Side-chain replacements in a nanobody against RsfS

The target is the cyanobacterial ribosomal silencing factor RsfS, a protein that keeps the two ribosomal subunits from joining. The site spans helices rich in aromatic residues, neighbouring strands with both nonpolar and charged side chains, and nearby loops.

Target sequence: MLDQTQIQYTTNSPSTVGTSPDETRPLALTIAQAAEDRKGDNIVLLRVSEVCYLADYFVIVTGFSNVQVRAISAEIADQVEEQWQRLPLRVEGQSDASWVVMDYGDVIVHILKPQEREFYNLEAFWGHAERINFSTAPRG

Starting nanobody: QLQLVESGGGLVQAGGSMRLSCAASGSISGYVMGWHRQAPGKQRELVAAINDGSTYYDDSVKGRFTISRDNTKNTVYLQMNSLKVEDTAVYYCARTSPVSPGLNYWGQGTQVTVSS

The predicted pose of the binder on its target:
């Protein structure tokens, strides 16, 4: 019976190797890259798994206008669906686009305008979480 | 779980004043607290919010409403002055979730009715 393994690997029973790649970190990095592709600013990844039962990672990014916040959200959704075949479980705040939340379950994306980012100050609230450095390939 | 209980609502004439209170059963320190309102047939909307150092007000209430908090009493207040008929709504206290707005804690609401 391949119940547990099949849930993790939908195509075929995987090997019995003692470890598997951490899918949550690569997903958070895909999201960060998508945000940067749409000029998202000050992209921060927080590993919250040890301090928050509801997610493993937060990705926090600034968009400077309502239009840009919506564009970042759309780009993230497109790239995650293309590369991971996943849709967000819920998206909140898209109408006002001053603070958009994309909830993928294991990763929660926060896209905020600068004033809202400073006001809600999620990074300070989660200041004890591990900060994961986001780096991008050198640009040509 | 955290409980939020609003009080202080009622009937008031236009131009009058009213103060709402929101008592929390646990600590509110470090959280963004807010007041929302929902008029009949309308969506719930944020009216005012307060963190440790800053406040936010919807444009429709700026200059008339003042949010404040007393962390030692786990209580949030909304002072409402120069009330208008359009301020009539159920007012809800919320503790804003630092995870997702869908996870806010909400009070039961208190009715504010402004008569002309």
């Amino acid at each position: 019976m391949l119940d547990q393994t099949q849930i993790q690997y939908t195509t075929n029973s995987p090997s019995t190797v003692g470890t598997s790649p951490d899918e949550t970190r690569p997903l958070a990095l895909t999201i960060a890259q998508a945000a940067e592709d749409r000029k998202g600013d000050n992209i921060v990844l927080l590993r919250v798994s040890e301090v928050c039962y509801l997610a493993d990672y937060f990705v926090i990014v600034t968009g400077f206008s309502n239009v840009q916040v919506r564009a970042i959200s759309a780009e993230i959704a497109d790239q995650v669906e293309e590369q991971w075949q996943r849709l967000p479980l819920r998206v909140e705040g898209q109408s006002d686009a001053s603070w958009v939340v994309m909830d993928y379950g294991d990763v929660i994306v926060h896209i905020l305008k600068p004033q809202e980012r400073e006001f809600y100050n999620l990074e300070a609230f989660w200041g004890h979480a591990e900060r994961i450095n986001f780096s991008t390939a050198p640009r040509g | 779980q955290l409980q939020l209980v609003e009080s202080g609502g009622g009937l008031v004439q236009a131009g009058g004043s009213m103060r709402l209170s929101c008592a929390a059963s646990g600590s509110i320190s470090g959280y963004v607290m807010g007041w929302h309102r929902q008029a009949p047939g309308k969506q719930r909307e944020l009216v005012a919010a307060i963190n440790d150092g800053s406040t936010y007000y919807d444009d429709s209430v700026k200059g008339r409403f003042t949010i404040s908090r007393d962390n030692t009493k786990n209580t949030v207040y909304l002072q409402m002055n120069s009330l208008k008929v359009e301020d009539t709504a159920v007012y809800y206290c919320a503790r804003t979730s630092p995870v997702s707005p869908g996870l806010n804690y909400w009070g039961q609401g208190t009715q504010v009715t402004v008569s002309s």

Numbering runs sequentially along each chain rather than by an antibody scheme, and replacements are always in the binder. However plausible they look, all structures and binding effects here are computed, not measured. Each mutant is made from, and compared with, the best design so far, called the parent sequence.

1. How does P98W+V99K fare against the parent sequence? In CDR3, P98 rests on target F125 and W126, and V99 on target L54, F58 and W126; their backbones hydrogen-bond to target W126 and H110, respectively. It is predicted to fare far worse. No reliable pose emerges, but added bulk and charge plausibly suit this nonpolar patch poorly.

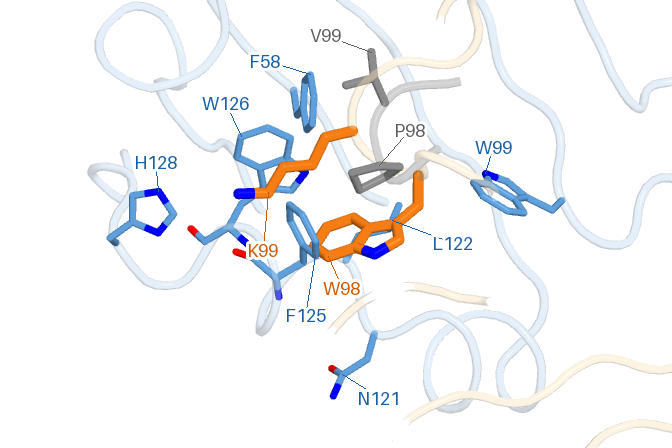
P98W+V99K is laid onto the parent pose near target F58, F125 and W126, with old side chains gray, new ones orange and target residues blue. Each close-up shows one of several predicted models, with close polar atoms joined by dashes; the discussion ignores those that don't recur across predictions.

2. What is V32A+N104Y likely to do to binding, given that V32 in CDR1 touches target F119 and Y120 while binder N104 has no steady partner? It is expected to diminish binding greatly. The mutant cannot be placed with confidence. Alanine may be too short to reach the two rings, though the new tyrosine could also be responsible.

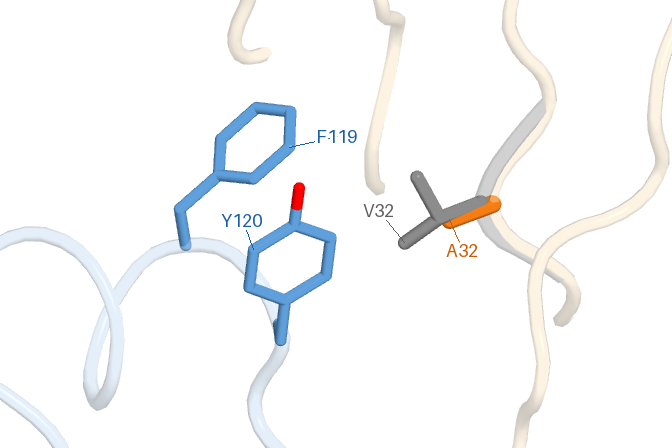
V32A is laid onto the parent pose beside target F119 and Y120.

3. Which direction does binding move with S97Y+P101E, where S97 grazes target W99 and P101 lies against target E92 and V101? Predicted binding moves sharply downward. With no dependable pose, repulsion between the new glutamate and target E92 is only a guess, as is crowding by the tyrosine.

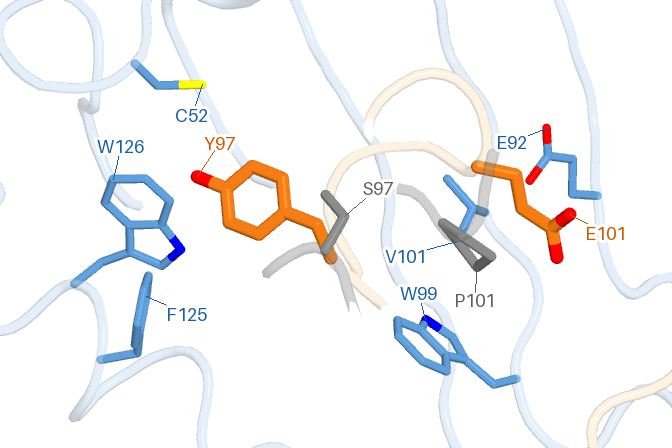
S97Y+P101E is shown with target E92, W99 and V101.

4. Does S54I+V99W favour or disfavour binding, when S54 in CDR2 meets target F119 and V99 sits among target L54, F58 and W126? It strongly disfavours computed binding. The new contacts are uncertain, but tryptophan may be too large for the space that valine fills.

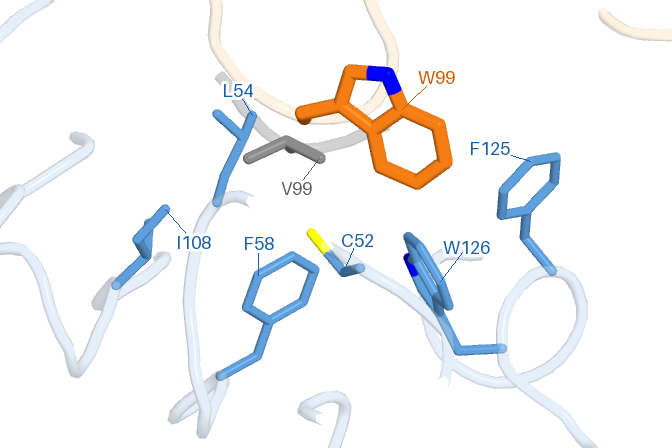
V99W is shown with target L54, F58 and W126.

5. How does Y31M+P101R compare with the parent sequence, in which Y31 leans on target F125 and P101 on target E92 and V101? It is predicted to fare far worse. No convincing pose results. Losing proline may loosen CDR3, although its effect cannot be separated from that of the methionine.

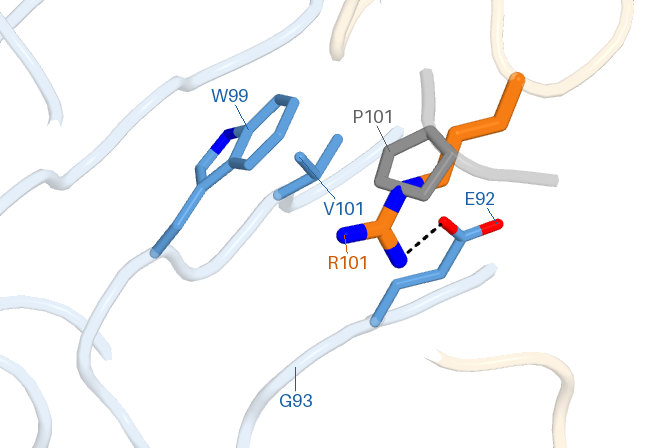
P101R appears beside target E92, W99 and V101.

6. What is S54G+V99A likely to do, trimming one side chain that meets target F119 and another that meets target L54, F58 and W126? It is expected to diminish binding. Glycine only skims F119. Alanine keeps the backbone bond to target H110 but loses all three nonpolar contacts, a loss that probably outweighs the contacts binder Y56 gains with target Q115 and E116.

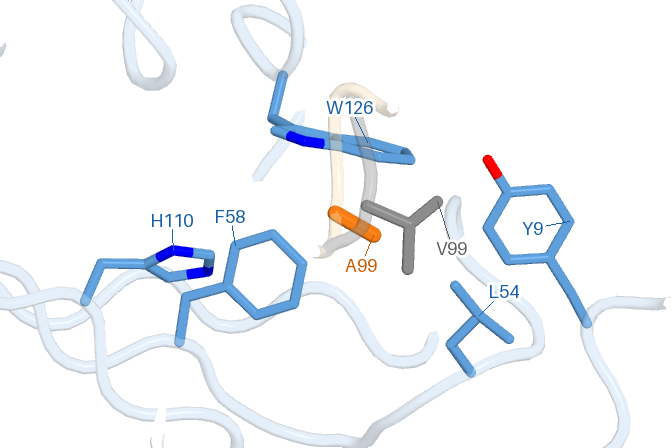
V99A is shown near target L54, F58, H110 and W126, with the parent laid onto the mutant's pose.

7. Which way does binding move with I50Y+L103Y, where I50 brushes target F119 and L103 rests on target L54? Predicted binding moves upward, and this mutant becomes the parent sequence. Each tyrosine touches the same partner as its predecessor, so the contacts do not explain the gain or show which replacement supplies it.

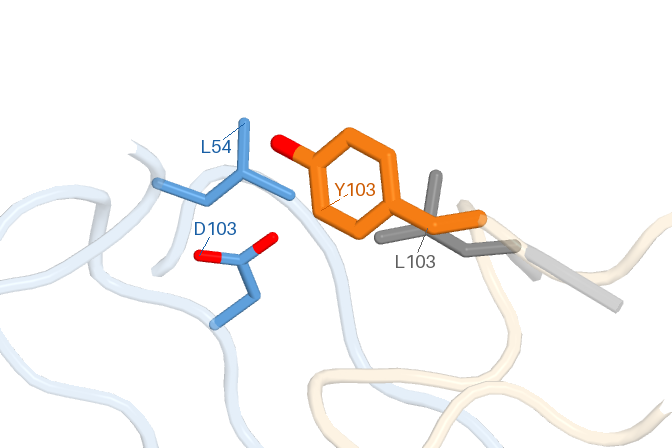
L103Y is shown with target L54 and D103.

8. Does S54R+Y56F, which alters two CDR2 residues lying against target F119, favour or disfavour binding? It heavily disfavours modelled binding. The pose is unresolved. Arginine may crowd the target ring, and phenylalanine lacks a hydroxyl for hydrogen bonding, but neither change is tested alone.

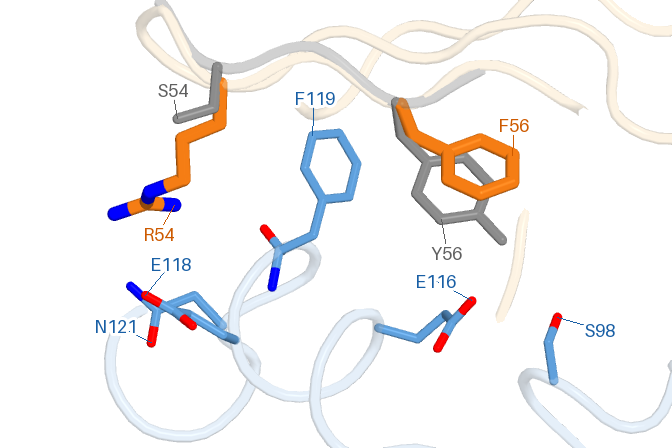
S54R+Y56F is laid onto the parent pose near target E116 and F119.

9. How does S54M+P101G fare, given that S54 contacts target F119 and P101 contacts target E92 and V101? It fares far worse in the prediction. Methionine still meets F119, but glycine only grazes target W99, V101 and H110. Binder V99 loses its bond to H110, and binder Y103 trades target L54 for a hydrogen bond to target Y120, suggesting that a more flexible CDR3 slips.

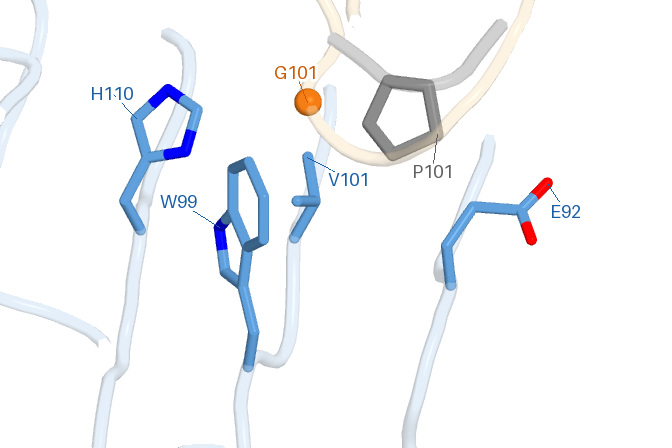
P101G is shown with target E92, W99, V101 and H110.

10. What is the likely effect of Y31L+G102A, when Y31 touches target F125 and G102 has no steady contact in the current parent sequence? It is expected to enhance binding, and both replacements are carried forward. Leucine makes no lasting contact, so the aromatic contact with F125 appears dispensable. Alanine lightly touches target R90 and E92 and may stiffen the loop, though either replacement could account for the gain.

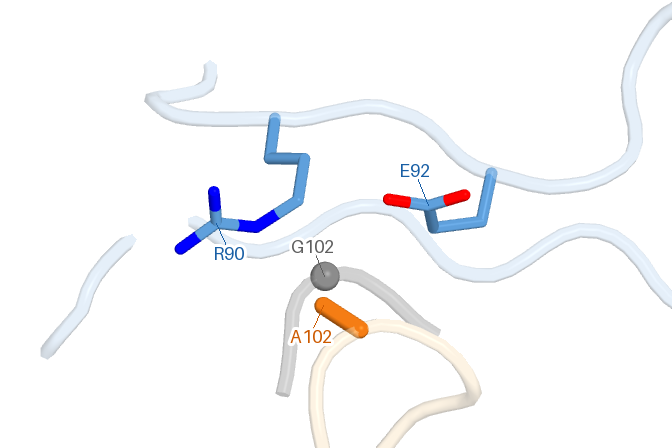
G102A appears beside target R90 and E92.

11. Which direction does binding take with A102R+Y103P, where A102 skims target R90 and E92 and Y103 lies on target L54? Computed binding falls steeply. Arginine forms a salt bridge with E92 but sits close to the like charge of R90, and proline gives up L54. Binder S100 gains a hydrogen bond to E92, while binder V99 loses its bond to target H110. Repulsion and a distorted backbone may both contribute.

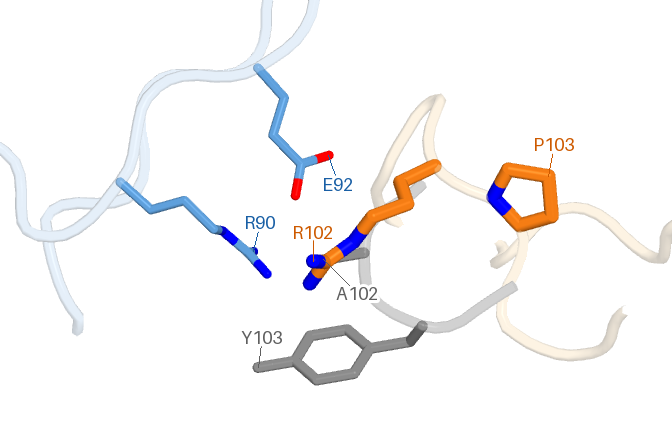
A102R+Y103P is shown near target R90 and E92, with the parent laid onto the mutant's pose.

12. Is binding favoured or disfavoured by N51H+P98H? Binder N51 touches target F119 and hydrogen-bonds to its backbone, while P98 sits against target F125 and W126. Binding is predicted to be strongly disfavoured. No trustworthy pose is found; histidine may reproduce neither the hydrogen-bond geometry of asparagine nor the compact fit of proline.

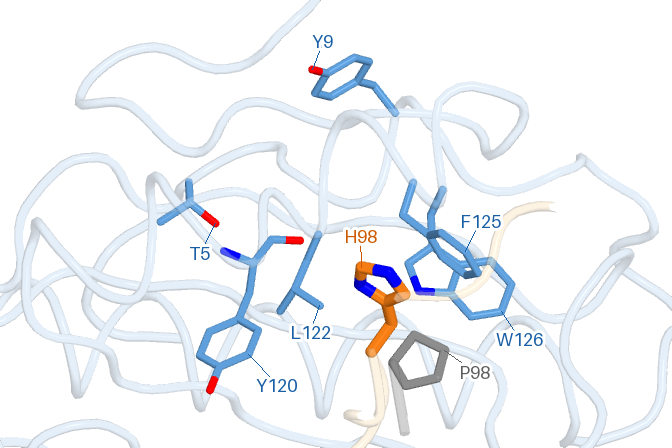
P98H is shown with target L122, F125 and W126.

13. How does T96I+Y105E fare against the parent sequence, where T96 touches target W99 and Y105 has no regular partner? It is predicted to fare better, and both replacements are kept. Isoleucine reaches target W99 and Y120, and binder N51 gains a hydrogen bond to the Y120 backbone. A larger nonpolar side chain plausibly suits these two rings, although the glutamate may contribute despite making no steady contact.

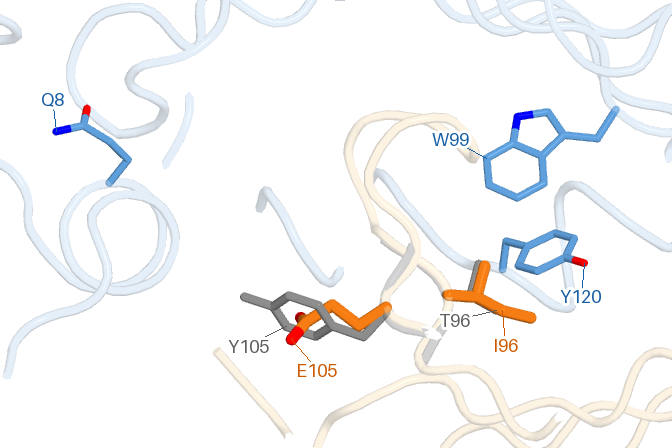
T96I+Y105E is shown with target W99 and Y120.

14. What is T55I+P101K likely to do, given that T55 brushes target F119 and P101 now lies against target E92, W99 and V101? It is expected to weaken binding. Isoleucine still only brushes F119. Binder S100, K101 and A102 all hydrogen-bond to E92, but the proline's packing is gone and binder Y56 lets go of target Q115 and E116. The added polar bonds apparently do not repay those losses.

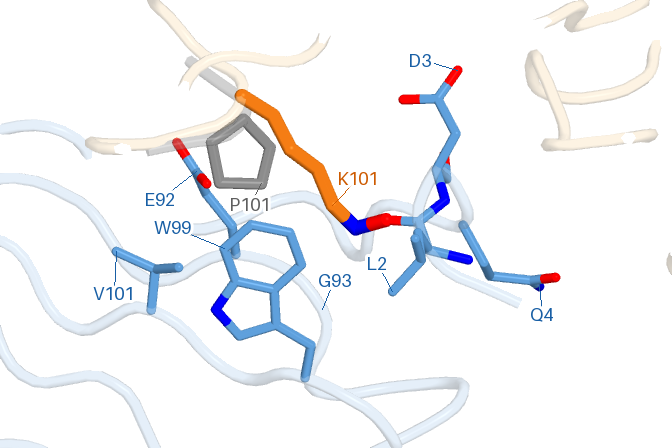
P101K appears with target E92, W99 and V101.

15. Where does binding move with V32I+A102K, when V32 contacts target F119 and Y120 and A102 now rests on target E92? Modelled binding moves downward. Isoleucine keeps only Y120, lysine lies against the positive target R90, and binder P101 loses target W99. As with arginine at binder position 102, repulsion is a reasonable suspect, alongside the lost packing.

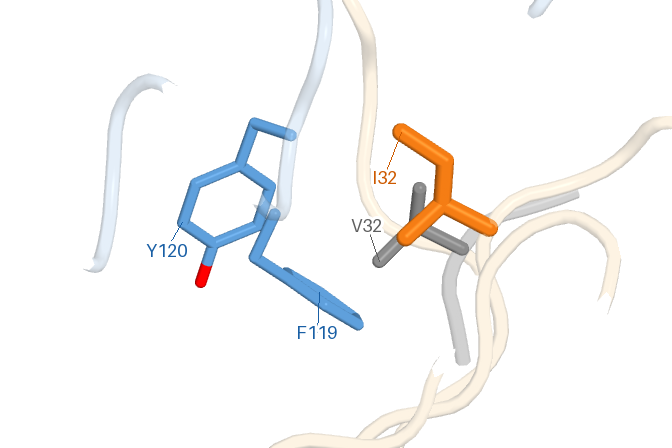
V32I is shown beside target F119 and Y120.

16. Does Y50F+P98Y favour binding, given that Y50 grazes target F119 and P98 engages target F125 and W126? It is predicted to disfavour binding greatly. Phenylalanine grazes F119 as before, but the new tyrosine lies on target L122 and F125 and loses W126, backbone bond included. The pose shifts, parting binder V32 and N51 from target Y120 and binder S54 from F119. The larger ring probably cannot fit where proline does.

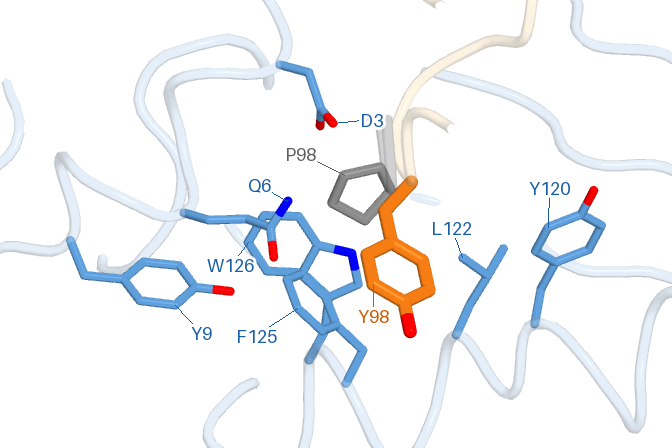
P98Y is shown with target Y120, L122, F125 and W126.

17. How does T55M+Y56M fare, where T55 skims target F119 and Y56 covers target Q115, E116 and F119, hydrogen-bonding to E116? It fares about equally in the prediction, so the parent sequence stays. Binder M55 still skims F119, while M56 lies against target E116, F119 and Y120. Binder A102 gains contact with target R90, and binder N51 loses its bond to Y120. New packing may roughly balance the lost hydrogen bonds.

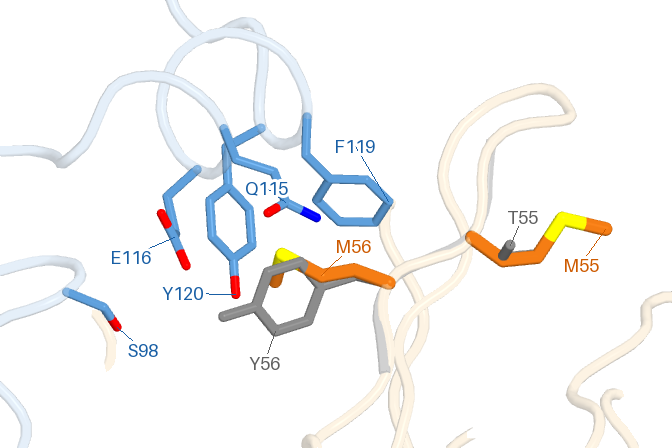
T55M+Y56M is shown with target Q115, E116, F119 and Y120.

The best design overall is mutant 13, which carries Y31L+I50Y+T96I+G102A+L103Y+Y105E. Its predicted binding is far better than that of the start, and its interface is modelled with confidence.

Final sequence: QLQLVESGGGLVQAGGSMRLSCAASGSISGLVMGWHRQAPGKQRELVAAYNDGSTYYDDSVKGRFTISRDNTKNTVYLQMNSLKVEDTAVYYCARISPVSPAYNEWGQGTQVTVSS

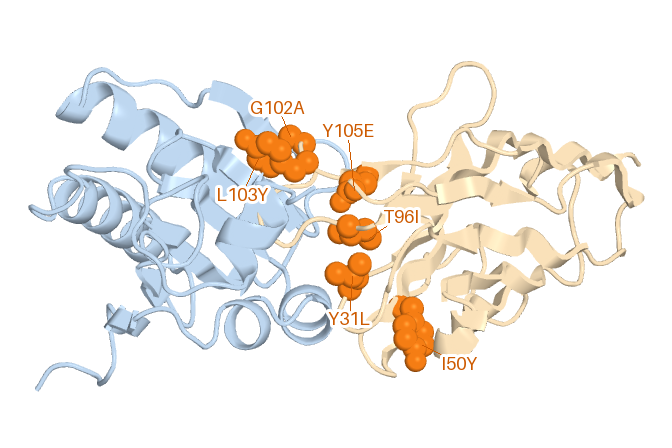
The final complex shows the target in pale blue and the binder in pale orange, with side chains that differ from the start as orange spheres.

The predictions favour a compact, largely nonpolar CDR3 core: proline at binder position 98 against target F125 and W126, valine at 99 among target L54, F58 and W126, and proline at 101 against target E92, W99 and V101. Backbone hydrogen bonds to target W126 and H110 accompany this packing. Every mutant that alters one of these three positions is predicted to bind less well, though each also carries a second replacement.

Around target F119 and Y120, the predictions favour keeping binder V32, A49, N51 and S54, all modest in size, while position 56 appears to accept methionine as well as tyrosine. They also favour isoleucine at binder position 96, alanine at 102 and tyrosine at 103, each judged only together with its partner, Y105E, Y31L and I50Y respectively. They argue against large rings at binder positions 98 and 99, a shortened or charged side chain at 99 or 101, and positive charge at 102 beside target R90.